Q: The target is an ERF family protein from unclassified Gemella, with this sequence: MKKLQKARVLLQEKQLKKSGLNPFQKFKYFELQDFLPRVNEIFESLDLYSHFDLYKEVAKLTIKDNETDEKVQFTSPIQKLEGAKMQDIGATITYAKRYLYMNALEIAENDIIDAKNQEERKARQALKDANTAKDKEEIIKNINDNVDPVQVTKWLKANGYETLNDVSGEVLATLWKNYLENLKQKKN

The starting minibinder has this sequence: SEEDEREIRELERILEEYERLLERLNRASKNGELSDGDFFDSVGNTAIAMAKVKERIAILRIRQQ

All structures and binding effects here are model predictions, so experiments might show something different.

What happens in the first trial, with K54R and R61E in the binder's second helix?

A: The pair brings a predicted gain and enters the working design. R54 keeps the salt bridge that lysine makes with target E170, while position 61 goes from no stable contact to grazing target R124. The binder shifts, bringing its F40 against target I143 and its A51 against target E170. Because the mutations arrive together, neither can take the credit alone.

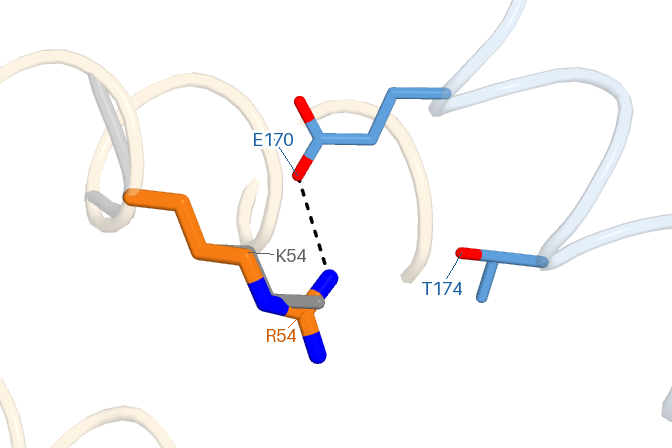
K54R is shown near target E170 and T174, with the old side chain gray, the new one orange and target residues blue. In every panel, a dashed line is a polar contact in that particular model; the discussion ignores those that don't recur across predictions.

Q: What does F40W do, in the same helix?

A: It gives a predicted loss, so F40 stays. Both rings sit among target I143, V147, Q151, V152, W155, L175 and Y179, a mostly hydrophobic pocket. With tryptophan, however, the binder moves: its N26 and S29 lose hydrogen bonds to target N182 and K186, respectively, and its A51 leaves target E170. The larger ring may fit only at the expense of contacts elsewhere.

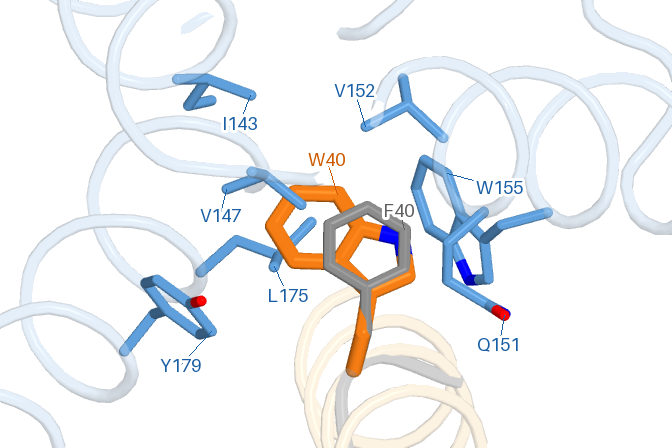
F40W is shown among target residues including V147, W155, L175 and Y179.

Q: And R56K, farther along that helix?

A: Predicted binding is essentially unchanged, and R56 is kept. Neither positively charged side chain holds a contact with the target. Binder A51 slips away from target E170, apparently at little cost.

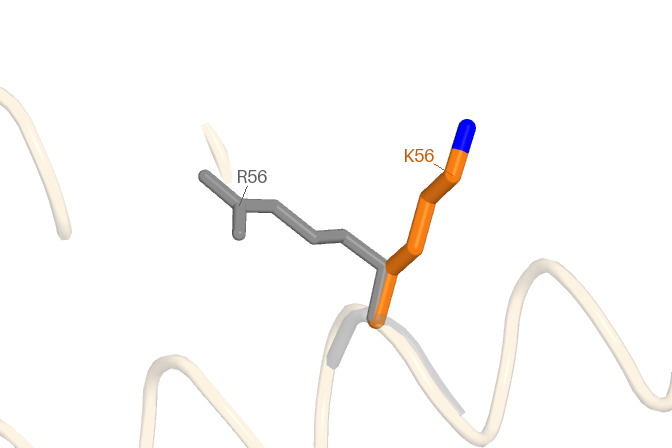
R56K is shown with no target residue near enough to draw.

Q: How about E16S in the first helix together with F39M in the second?

A: The result is a predicted loss, and both are dropped. Unlike the glutamate, S16 reaches the target, hydrogen bonding to its N22, and binder E19 now meets target F24. But where F39 lies against target N178, Y179 and N182, methionine keeps only Y179. Binder D41 also loses its packing against target W155. Giving up the broad aromatic face is a plausible cause, though the trial does not separate the two mutations.

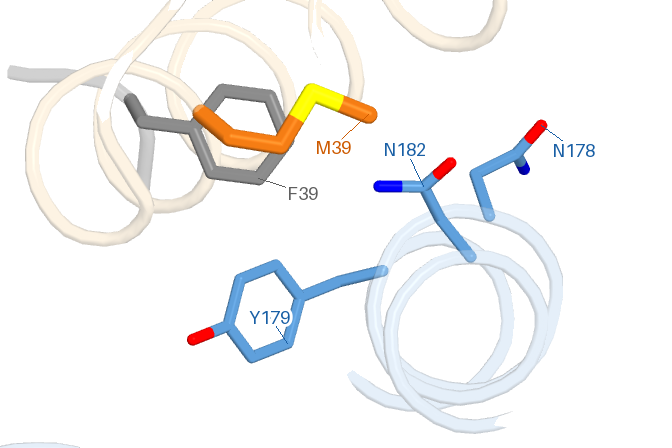
F39M is shown beside target N178, Y179 and N182.

Q: What comes of N26Q, in the first helix?

A: A large predicted gain follows, and Q26 joins the working design. Asparagine hydrogen bonds to target N182 and Q185. Glutamine keeps the N182 bond, trades the other for one to the backbone of target N178, and rests against target E181 and N182. Its extra methylene probably lets the same amide group reach the backbone while laying more surface along the target helix.

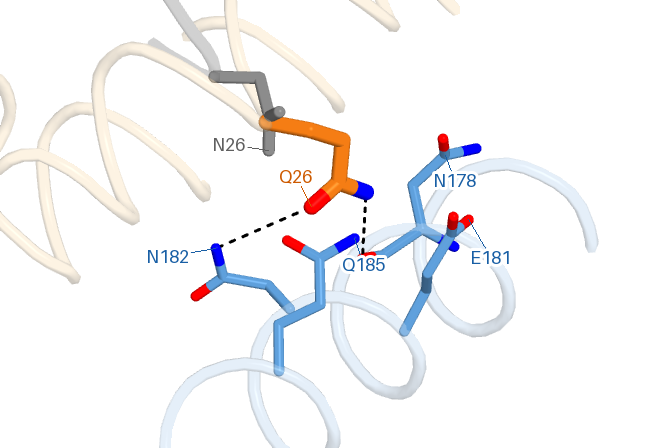
N26Q is shown with target N178, E181, N182 and Q185.

Q: How does I14Y fare, also in the first helix?

A: It makes no clear difference to the prediction, so I14 remains. Isoleucine has no lasting contact, whereas tyrosine hydrogen bonds to target S76 and the backbone of P77, and packs against target Y95, A96 and Y99. Binder E10 and L11 also meet that Y99, but binder E3 comes close to target E106. Repulsion between those negative charges might offset the additions; in any case, more contacts need not mean better predicted binding.

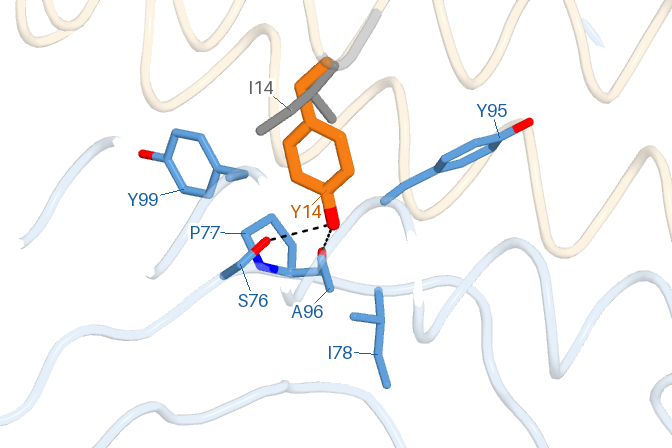
I14Y is shown with target residues including S76, P77, Y95 and Y99.

Q: What about F39W?

A: The prediction stays about level, and F39 is retained. Tryptophan covers the same target residues, N178, Y179 and N182. Meanwhile binder Q26, S29 and F40 lose their respective contacts with target E181, K186 and I143. A larger aromatic ring seems tolerated here, but it finds no new partner.

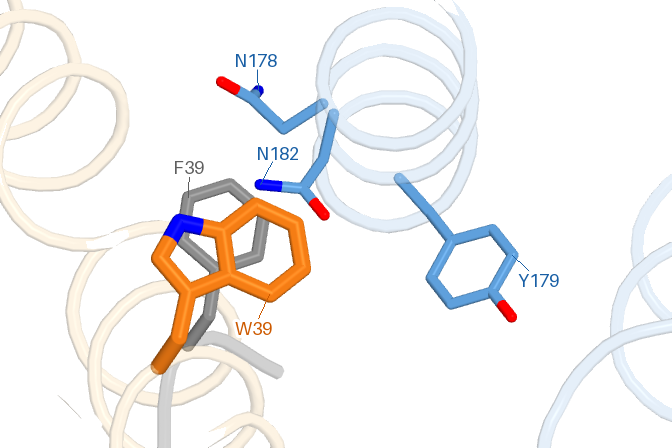
F39W is shown against target N178, Y179 and N182.

Q: What is the effect of A49N, in the second helix?

A: Neither a gain nor a loss is predicted, and the mutation is set aside. Alanine makes no persistent contact with the target, and the added amide finds none either.

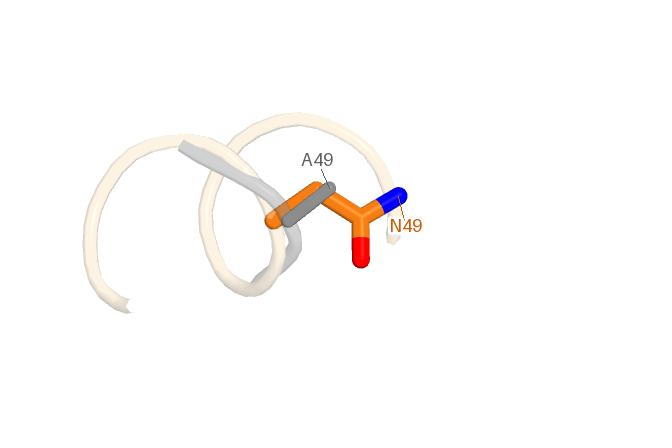
A49N is shown without target residues, as none lies close enough.

Q: And I14E combined with A51N, one in each helix?

A: Together they leave predicted binding much as it is, so neither is adopted. Position 14 still has no firm contact. Position 51 moves its packing from target E170 to V171, and binder R54 loses its salt bridge to E170. That bridge may be dispensable, or something else in this pair may compensate.

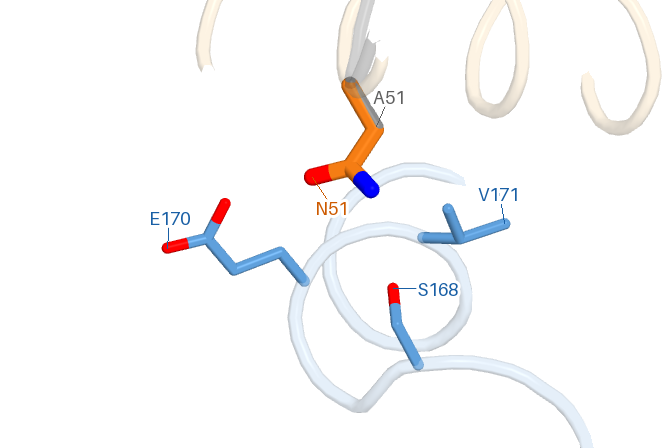
A51N is shown near target S168, E170 and V171.

Q: What does I14F do on its own?

A: There is no appreciable predicted change, and isoleucine stays. Like isoleucine, phenylalanine forms no stable contact with the target. With tyrosine and the paired glutamate also neutral, position 14 appears permissive.

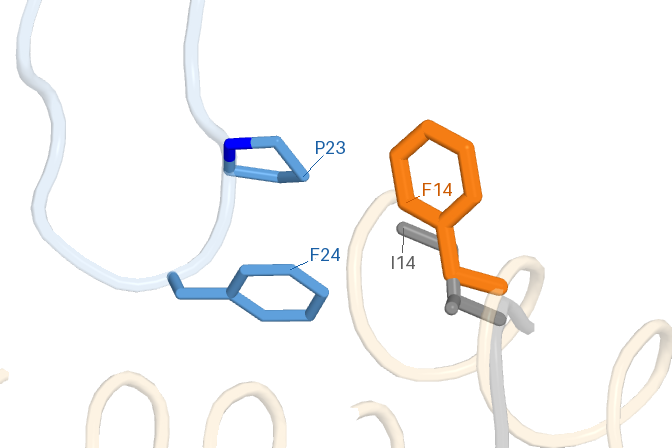
I14F is shown with target P23 and F24.

Q: How does D36E turn out, early in the second helix?

A: It comes out about even in the prediction, so D36 is kept. Either acid forms a salt bridge with target K186, which suggests that the pairing can accommodate a difference in side-chain length.

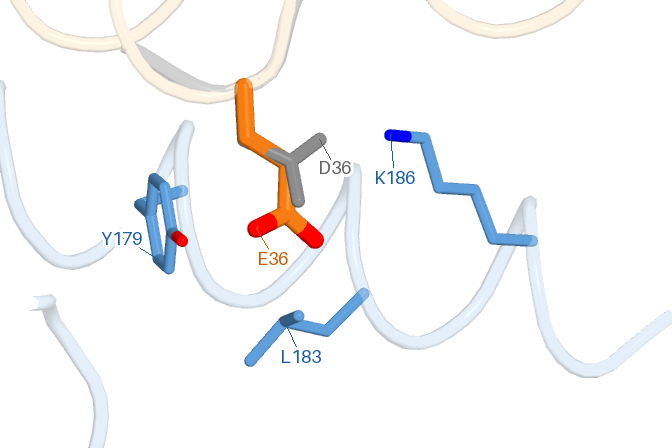
D36E is shown beside target Y179, L183 and K186.

Q: What happens with A51I?

A: This trial ends in a predicted loss, and the working design keeps alanine. A51 rests against target E170; isoleucine touches both E170 and V171 as the binder shifts. The contacts alone do not explain the loss. Since asparagine is tolerated alongside I14E, the trouble may be a rigid, branched hydrophobic group beside a charged residue, rather than size alone.

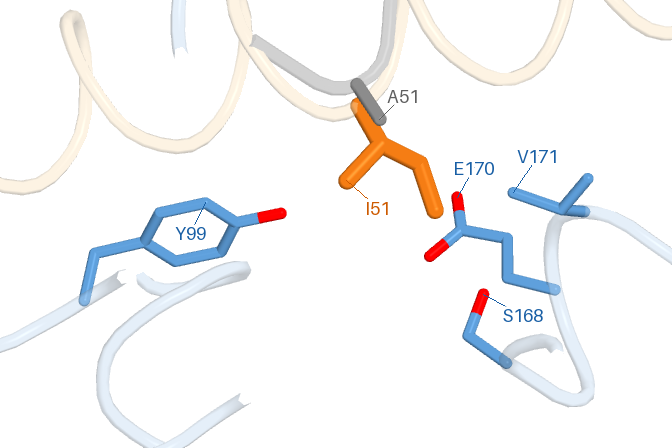
A51I is shown with target Y99, S168, E170 and V171.

Q: And Y18H, in the first helix?

A: Predicted binding holds steady, and Y18 stays. Neither ring engages the target consistently, so there is probably little at the interface for this swap to alter.

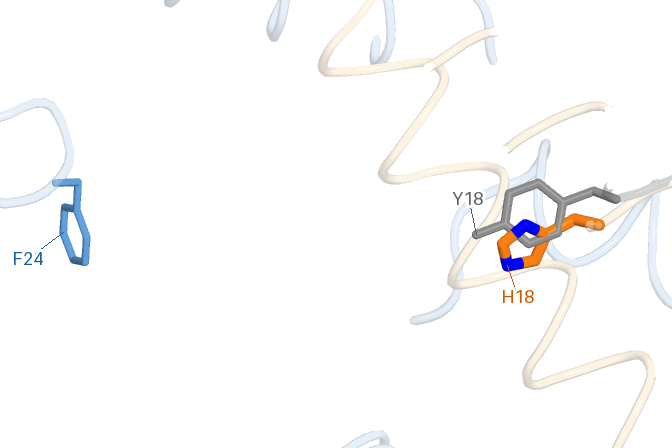
Y18H is shown near target F24.

Q: What about K52E with R54K, both in the second helix?

A: The pair is predicted to be neutral and is not carried forward. Position 52 has no regular target partner with either charge, and lysine at 54 preserves arginine's salt bridge to target E170. Either positive residue seems able to serve, another reason not to credit the first trial's gain to arginine alone.

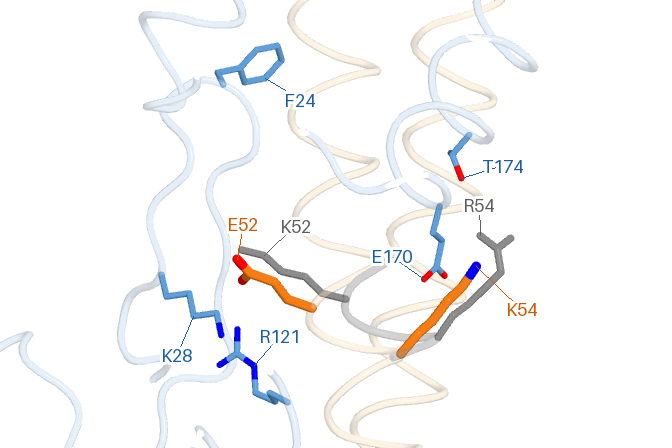
K52E and R54K are shown with target F24, K28, R121, E170 and T174.

Q: What does V43A do, in that same helix?

A: It produces a predicted gain and becomes part of the working design. Valine packs against target L175 and N178, which alanine only brushes. As the binder resettles, its Q26 gains a backbone hydrogen bond to target Q185, its K30 meets that same residue, and its D36 lies against target Y179. The smaller side chain may allow the neighboring parts of the binder to seat better.

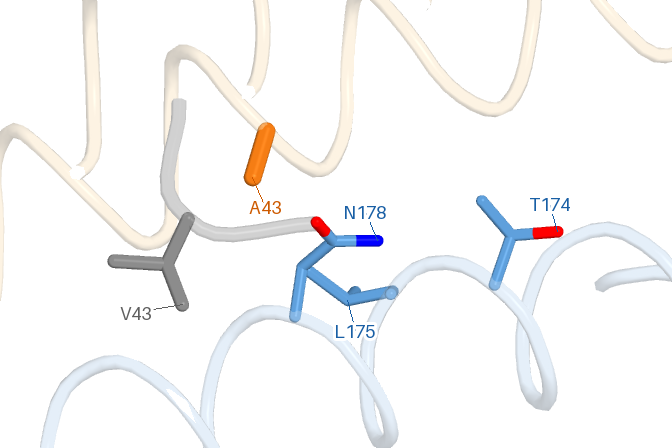
V43A is shown beside target T174, L175 and N178.

Q: Which design is best overall?

A: The one carrying N26Q, V43A, K54R and R61E. It shows a large predicted gain over the start, and its interface is modelled with confidence. Its sequence is: SEEDEREIRELERILEEYERLLERLQRASKNGELSDGDFFDSAGNTAIAMAKVRERIAILEIRQQ

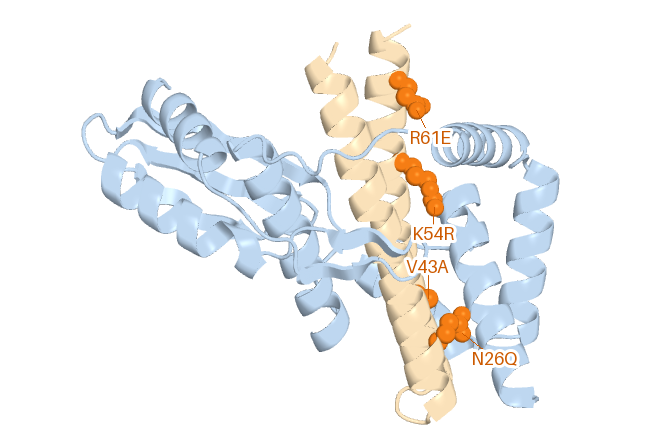
The whole final complex is shown with the target pale blue, the binder pale orange and the side chains that differ from the start as orange spheres.

Q: What does this target want from a binder?

A: The predictions favor an aromatic center: phenylalanine at binder position 40, in the pocket around target W155, L175 and Y179, and an aromatic ring at 39 across target N178, Y179 and N182. Binder A47 and I48 extend the packing toward target V171, and binder N45 hydrogen bonds to target W155 and N159, though no trial varies these three.

Around that center, they favor glutamine at 26, the clearest single gain, reaching the backbone of target N178, and a small side chain at 43. Either acid at 36 pairs with target K186, and either arginine or lysine at 54 pairs with target E170, although that bridge may not be essential.

They disfavor tryptophan at 40, isoleucine at 51 and, less certainly because it comes with E16S, methionine at 39. The mutations tried at binder positions 14, 18, 49, 52 and 56 offer no predicted benefit, even when they add contacts.